A nanobody against a Treponema serine kinase

The surface this nanobody covers is a stretch of beta strands and adjoining loops, where hydrophobic side chains lie among acidic ones. The target is a serine kinase from Treponema, possibly just one domain of it.

Target sequence: MILYIVGHLHILYDDVEDIKFLGIFSTKEKAKKAIQMLSKQPGFKDFPKIIDDNDIETDVIQGFYITKVVVDEIAEWKEGFTTVKWKE

Starting nanobody: QVQLVESGGGLVQAGGSLRLSCAASGIALRINTVAWYRQDPGKQRALVARISISGSTDYDDSVKGRFTISRDNAKNTVHLQMNSLKPEDTAVYYCNALNPLIGVNYWGQGTQVTVSS

All structures and binding effects here are computed, and would take experiments to confirm. Residues are numbered sequentially along each chain, not by an antibody scheme. Every edit is in the binder, and each variant is built on and compared with the running best, initially the starting nanobody.

G103Y puts an aromatic ring into CDR3. The starting design has no reliable pose, so G103 has no known partner. What is the expected affinity change?

Result: None to speak of, and the starting design stays. Y103 only grazes target E76, probably too little contact to matter.

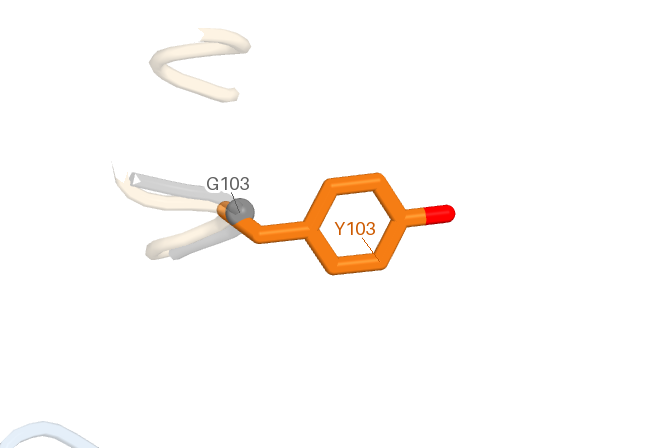
G103Y, with no target residue near enough to draw; close-ups show old side chains in gray, new ones in orange and target residues in blue. Here and below, any dashes link polar atoms that lie close in one sampled model; the text goes by what most predictions agree on, which may be fewer bonds.

R30Y+I53F+S56N edits CDR1 and CDR2, where the old contacts are likewise unknown. Could you tell me whether it improves affinity?

Result: No, predicted affinity drops, and the edits are set aside. The variant also lacks a dependable pose, so contacts cannot explain the loss.

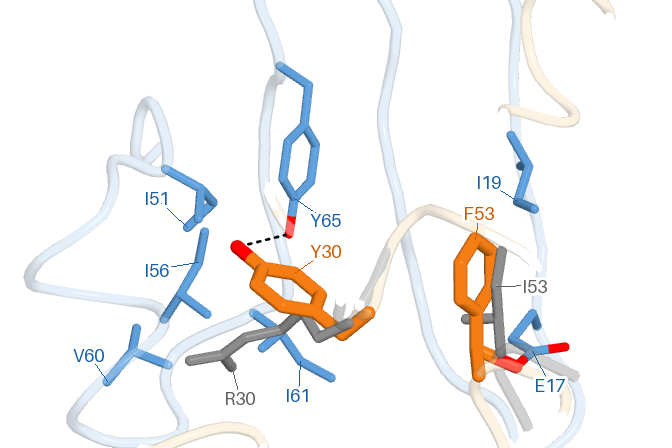
R30Y and I53F, with the old binder laid onto the new pose, near target E17, I19, I61 and Y65.

I53L+S54T+P100R changes two CDR2 residues and one in CDR3, none with established contacts. Does it weaken or strengthen binding?

Result: It strengthens predicted binding and becomes the running best. A defined pose appears: L53 packs against target L9 and E17 and hydrogen bonds to E17 through its backbone, while T54 rests on target I11 and D15. R100 forms a salt bridge with target E17 and lies against I19. Arginine plausibly suits this spot by offering both a positive tip and a long nonpolar stem, though no single edit can take the credit.

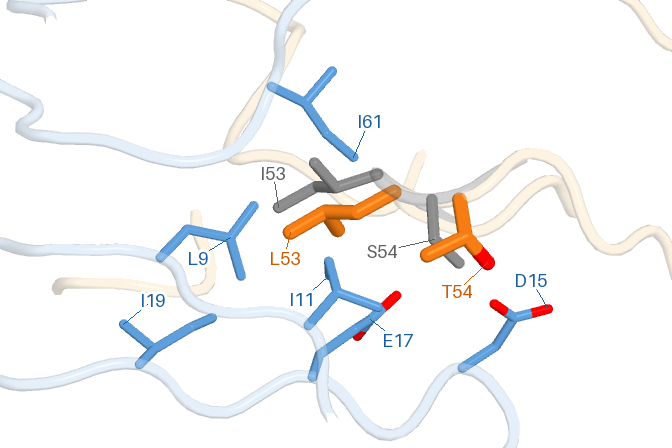
S54T and I53L beside target L9, I11, D15 and E17.

T54S removes a methyl group from the CDR2 residue resting on target I11 and D15. In your view, does it make the binder stick better?

Result: No, predicted binding stays roughly where it was, and T54 remains. S54 trades that packing for side-chain and backbone hydrogen bonds to target E17. Binder S52 also bonds to E17, and I102 reaches target V69. The gains may simply balance the loss.

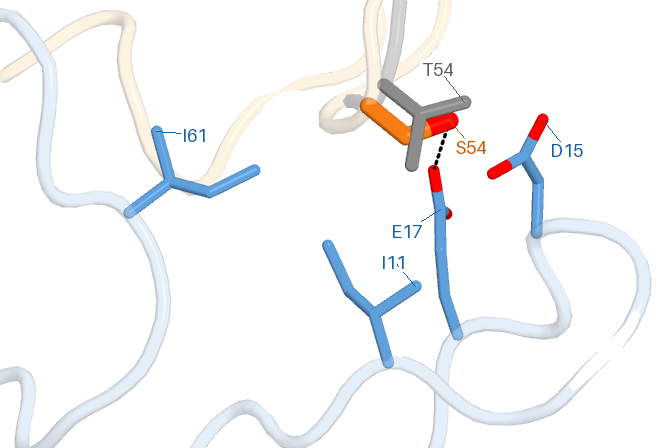
T54S with target I11, D15, E17 and I61.

L53P+T54I+N99K replaces the leucine on target L9 and E17, the threonine on target I11 and D15, and a CDR3 asparagine that brushes target T67. How is affinity expected to change?

Result: It decreases, so the running best stands. The pose shifts, and binder R30 leaves target I51 and Y65. I54 keeps the threonine's partners and K99 forms a salt bridge with target D53, but P53 only skims target E17 and I61. Proline has no backbone NH to donate a hydrogen bond, which may contribute to the loss.

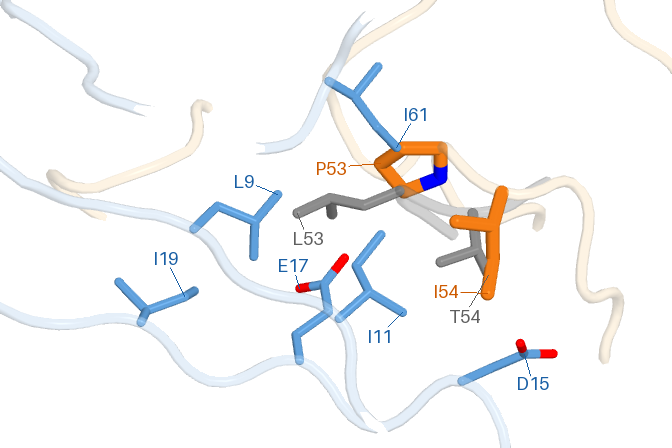
T54I and L53P near target L9, I11, D15, E17 and I61.

I27A shortens a CDR1 side chain that lightly touches target D53. Would you say it improves affinity?

Result: Yes, modelled affinity improves, and I27A is carried forward. A27 makes no lasting target contact, and binder A74 loses its packing on target I56. The contacts do not explain the gain.

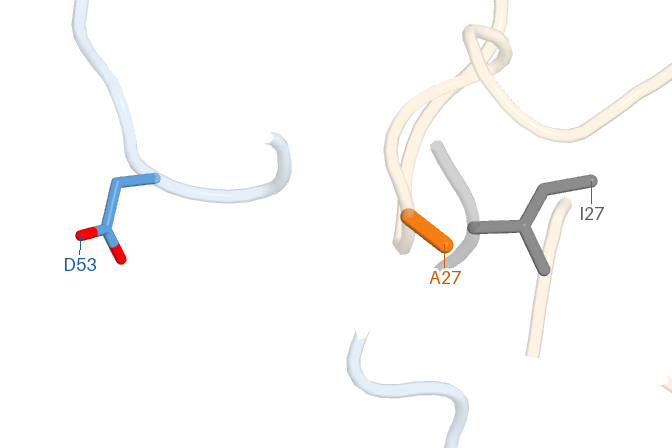
I27A beside target D53.

S52E+N99D introduces two acids, at a CDR2 serine that grazes target E17 and the asparagine that brushes target T67. Is binding weakened or strengthened?

Result: It is greatly weakened in the prediction, and neither edit is kept. D99 hydrogen bonds to target T67 and binder R30 gains a salt bridge with target D55, but E52 sits close to target E17. Repulsion between the two acids is a likely cause, although D99 may share the blame.

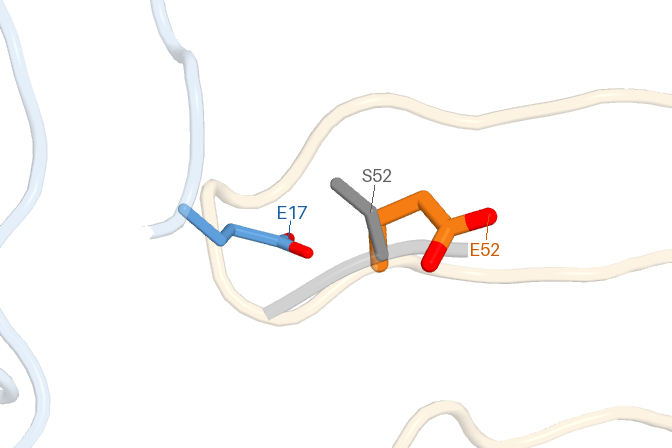
S52E beside target E17.

S56G+N105T alters a CDR2 serine just touching target D15 and a CDR3 asparagine that packs against target E76, bonding to it through both backbone and side chain. Does the binder stick better?

Result: No, predicted binding is much worse, and the running best is unchanged. G56 has no steady partner, and T105 merely skims target E76 and W77. The lost hydrogen bonds are the likelier cause, since the shorter threonine may not reproduce the amide's geometry.

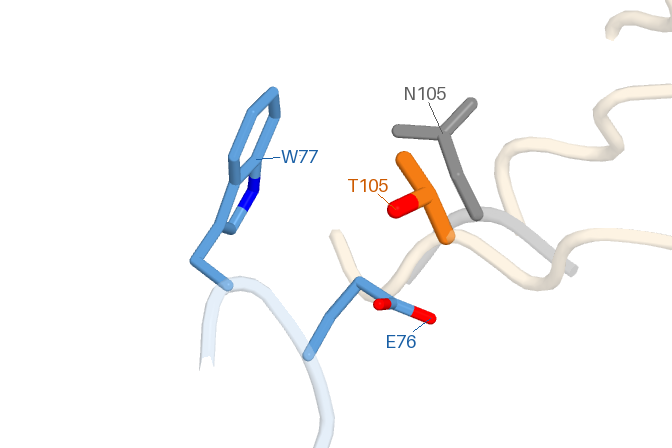
N105T with target E76 and W77.

A28S+N99H changes a CDR1 alanine in slight contact with target D52, along with the asparagine near target T67. What affinity change is expected?

Result: An increase, making this the running best. S28 only grazes target D53, whereas H99 both hydrogen bonds to and packs against target T67. Binder L101 gains packing on target I19, while R30 loses it on target I51. A polar ring seems well matched to threonine's hydroxyl and methyl, but the two edits are not tested separately.

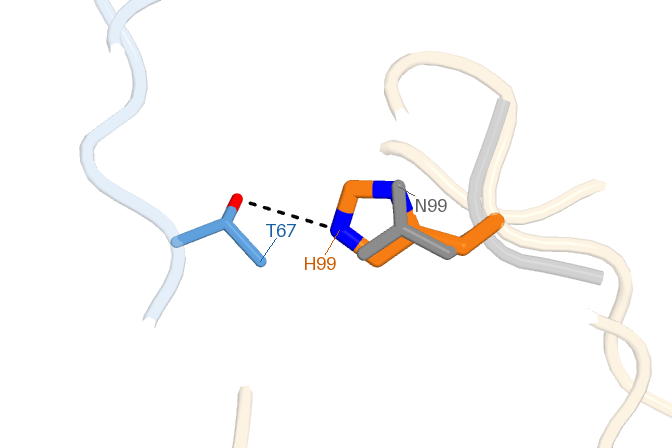
N99H beside target T67.

I31T+S52R replaces a CDR1 isoleucine lying on target Y65 and the serine at the edge of target E17. Can you tell whether affinity improves?

Result: No, computed affinity drops sharply, and both edits are discarded. T31 still lies on target Y65, and R52 barely reaches E17. Meanwhile binder L101 loses target I19 and F21, and I102 loses target T67. Despite some new contacts, the edits appear to unsettle CDR3 indirectly.

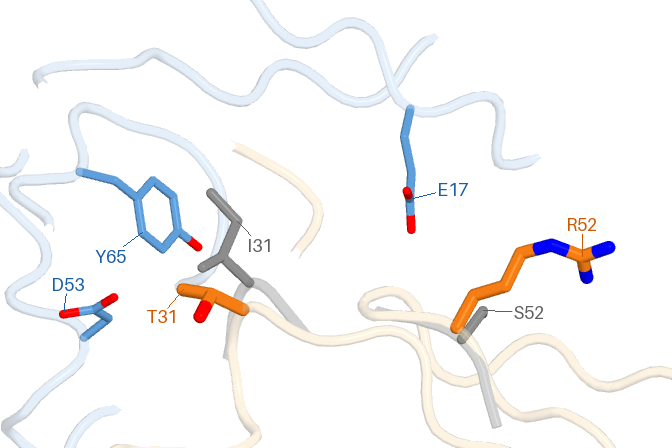
I31T and S52R with target E17, D53 and Y65.

G103N adds an amide where the CDR3 glycine just meets target E76. Does it weaken or strengthen binding?

Result: Neither; predicted binding is steady, and G103 stays. N103 touches target E76 just as lightly. As with tyrosine, the side chain seems to find little to engage.

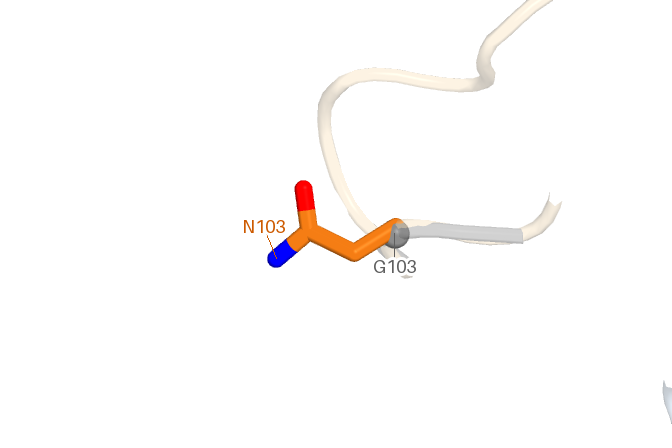
G103N, with no target residue close enough to be drawn.

R30K+L53I+H99K exchanges the arginine packed on target I61 and Y65, the leucine on target L9 and E17, and the histidine on target T67. Do you think it makes the binder stick better?

Result: No, it makes predicted binding far worse and is dropped. No trustworthy pose remains, so the loss cannot be traced to one edit. Two of the swaps are chemically conservative, but all three disturb residues that make contacts.

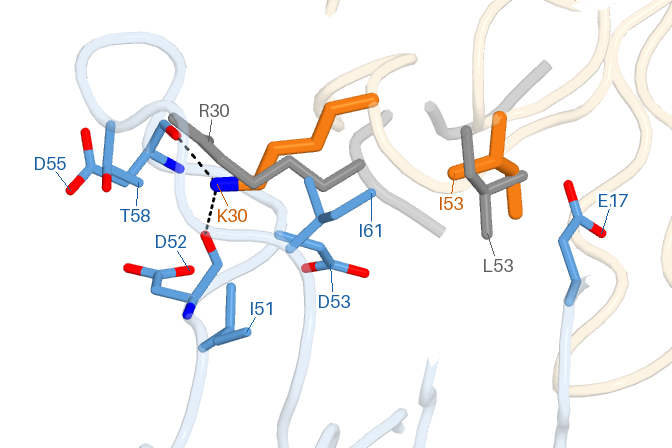
R30K and L53I near target E17, I51, D52, D53 and I61.

S52K+G103N changes the serine grazing target E17 and the glycine grazing target E76. What is the expected effect on affinity?

Result: Next to none, so the running best holds. K52 forms a salt bridge with target D15, bonds to its backbone and packs on E17, while N103 stays marginal. Binder T54 and S56 also bond to target D15, but R30 loses target I61. Since G103N alone changes little, lysine appears tolerated, perhaps because exposed polar bonds gain little over bonds to water.

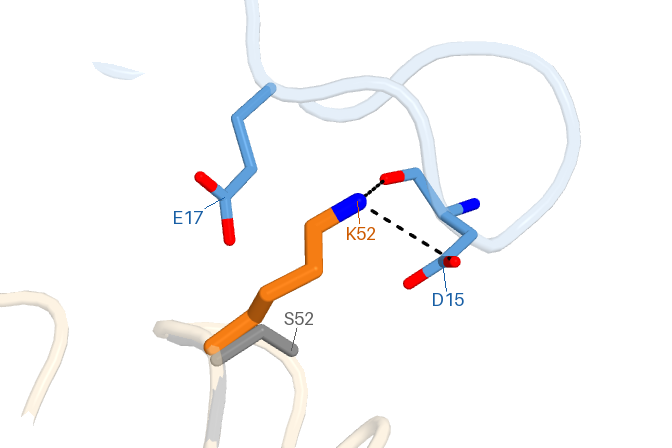
S52K with target D15 and E17.

I31L+S56R+H99K edits the isoleucine on target Y65, the serine near target D15 and the histidine bonded to target T67. Could you say whether it improves affinity?

Result: No, predicted affinity falls a long way, and nothing is retained. L31 spreads over target L9, I19 and Y65, R56 only brushes target D14 and D15, and K99 packs on target T67 without the hydrogen bond. Binder L101 loses target I19 and F21, and I102 loses target I5. The extra CDR1 packing may come at the expense of CDR3.

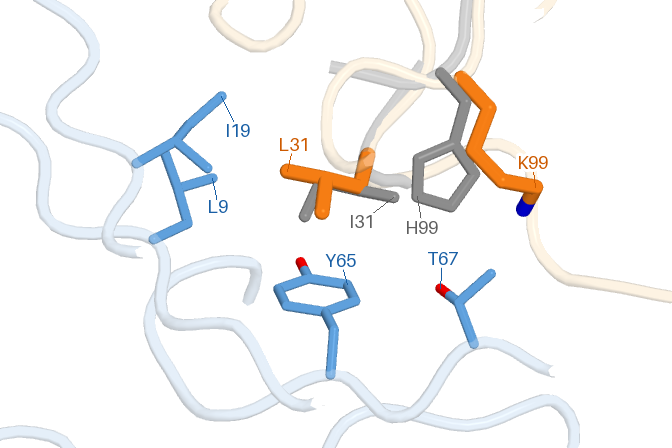
I31L and H99K with target L9, I19, Y65 and T67.

L53N+T54Y replaces the CDR2 pair that covers target L9, E17, I11 and D15. Does binding weaken or strengthen?

Result: It weakens greatly in the model, and the old pair stays. Y54 keeps the packing on target I11 and D15 and adds a bond to the D15 backbone. N53 hydrogen bonds to target E17 but gives up leucine's packing and backbone bond. A small amide is probably poor cover for target L9, though the tyrosine's bulk could also matter.

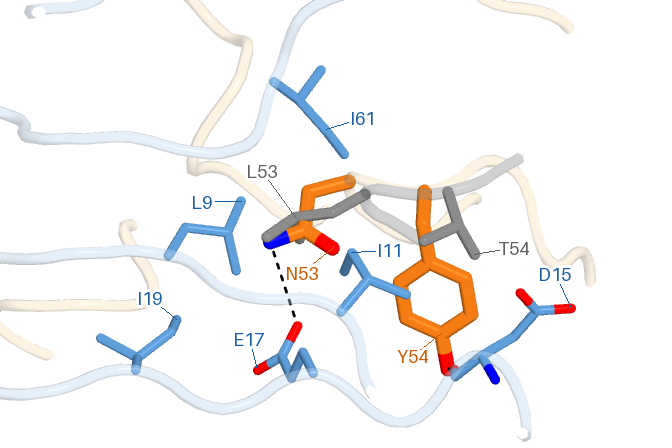
T54Y and L53N among target L9, I11, D15 and E17.

L101E puts an acid in place of the CDR3 leucine nestled among target I5, G7, I19 and F21. Does the binder stick better for it?

Result: No, predicted binding is much worse, and leucine is kept. E101 packs on target I5 and Y65 and hydrogen bonds to Y65, but loses G7, I19 and F21. Binder I102 also comes off target I5. A charged group likely pays heavily for leaving water to enter this hydrophobic patch.

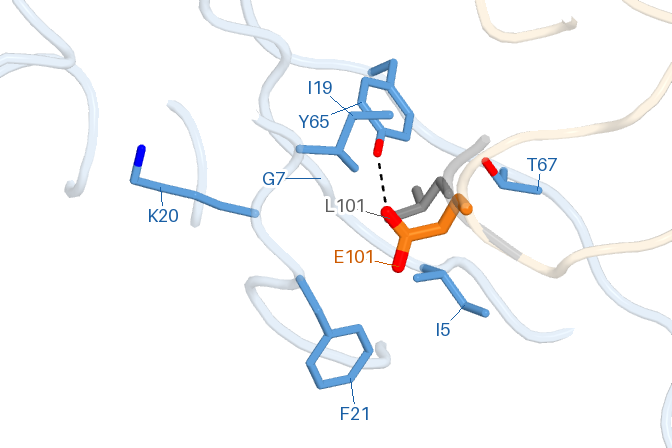
L101E with target I5, G7, I19, F21 and Y65.

L101Q+G103A puts a neutral amide at the leucine on target I5, G7, I19 and F21, and adds a methyl to the glycine near target E76. Which way is affinity expected to move?

Result: Down, so the running best remains. Q101 holds only target I5, which binder I102 again loses, and A103 hardly touches target E76. Other edits at binder position 103 make little difference, so lost hydrophobic packing at 101 is the probable cause.

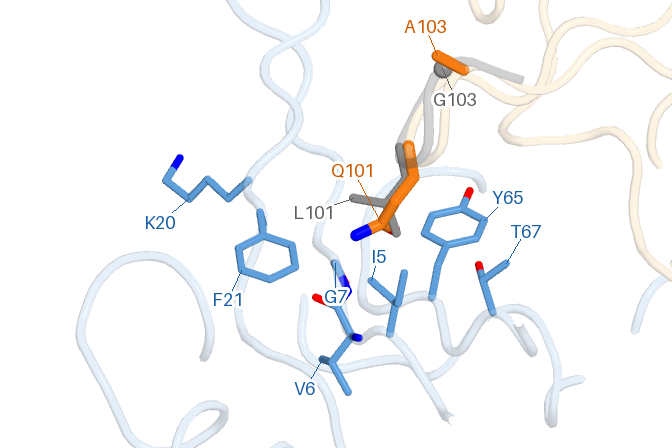
L101Q and G103A with target I5, G7, F21, Y65 and T67.

L101F gives the same position, still on target I5, G7, I19 and F21, a larger aromatic side chain. Would you expect it to improve affinity?

Result: No, predicted affinity drops steeply, and the edit is rejected. F101 lies on target G7, H8, I19 and Y65, away from I5 and F21, and binder I102 exchanges target I5 for V69. The patch apparently needs leucine's size and shape as well as its hydrophobicity.

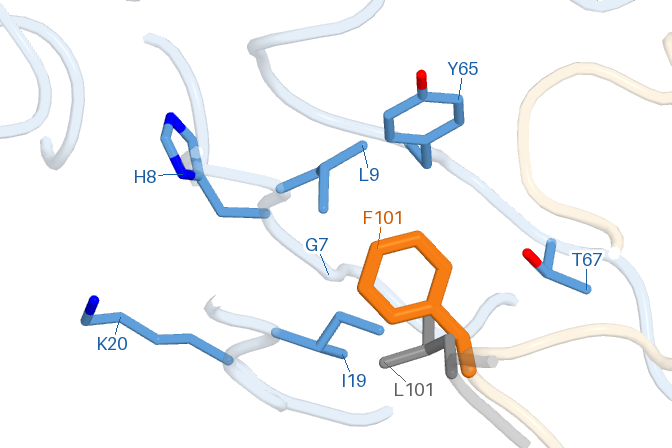
L101F with target G7, H8, I19 and Y65.

L53F+I102L+V104A changes the leucine on target L9 and E17, the CDR3 isoleucine on target I5 and T67, and the CDR3 valine on target A75. Does it weaken or strengthen binding?

Result: It weakens predicted binding severely and is not kept. The pose becomes uncertain, leaving no contacts to interpret. Reshaping three packing residues at once may spoil the fit, even though all remain nonpolar.

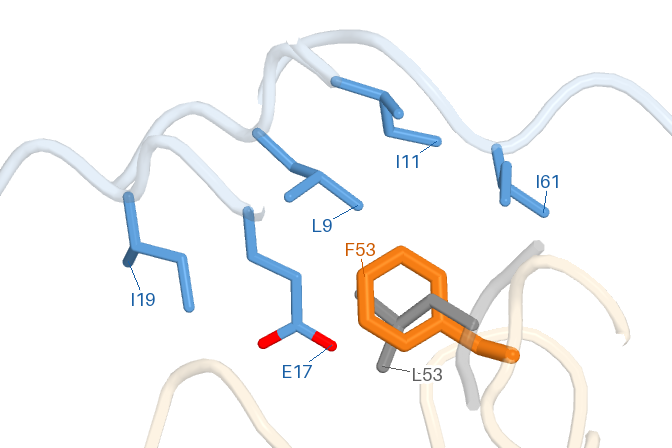
L53F near target L9, I11, E17, I19 and I61.

The best design overall carries I27A+A28S+I53L+S54T+N99H+P100R. It has a confidently modelled interface and is predicted to bind far better than the starting nanobody.

Final sequence: QVQLVESGGGLVQAGGSLRLSCAASGASLRINTVAWYRQDPGKQRALVARISLTGSTDYDDSVKGRFTISRDNAKNTVHLQMNSLKPEDTAVYYCNALHRLIGVNYWGQGTQVTVSS

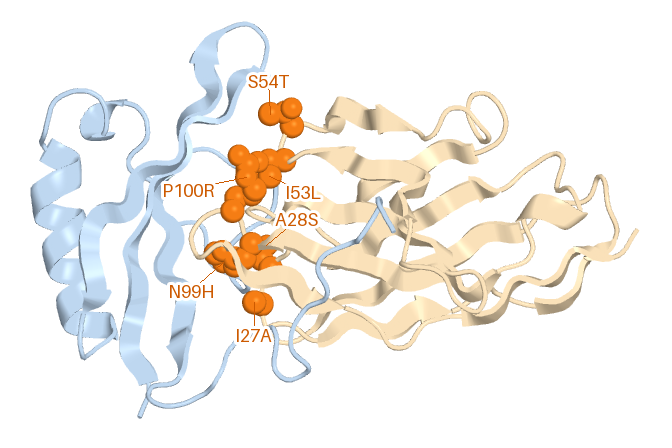
The final complex, with the target pale blue, the binder pale orange and side chains that differ from the start as orange spheres.

The predictions favor a closely fitted CDR3. The clearest preference is for leucine at binder 101, on target I5, G7, I19 and F21. Around it, the favored design has a polar ring, H99, on target T67, and a long positive side chain, R100, on target E17 and I19. Branched nonpolar I102 covers target I5 and T67, V104 covers target A75, and the amide of N105 bonds to target E76. In CDR2, the predictions favor leucine at 53 against target L9 and E17, with threonine or serine at 54. In CDR1, they favor R30 on target I61 and Y65, I31 on target Y65, and alanine over isoleucine at 27. Most of these preferences rest on combined edits and are less certain than the one at 101.

Binder 103 tolerates different side chains, and 52 accepts lysine, with no predicted gain. The models argue against charged, polar or bulky aromatic replacements at 101 and, more tentatively, against an acid beside target E17, lysine at 99, or giving up L53 or N105. New contacts elsewhere do not make up for loosening CDR3 from the hydrophobic patch in any of these predictions.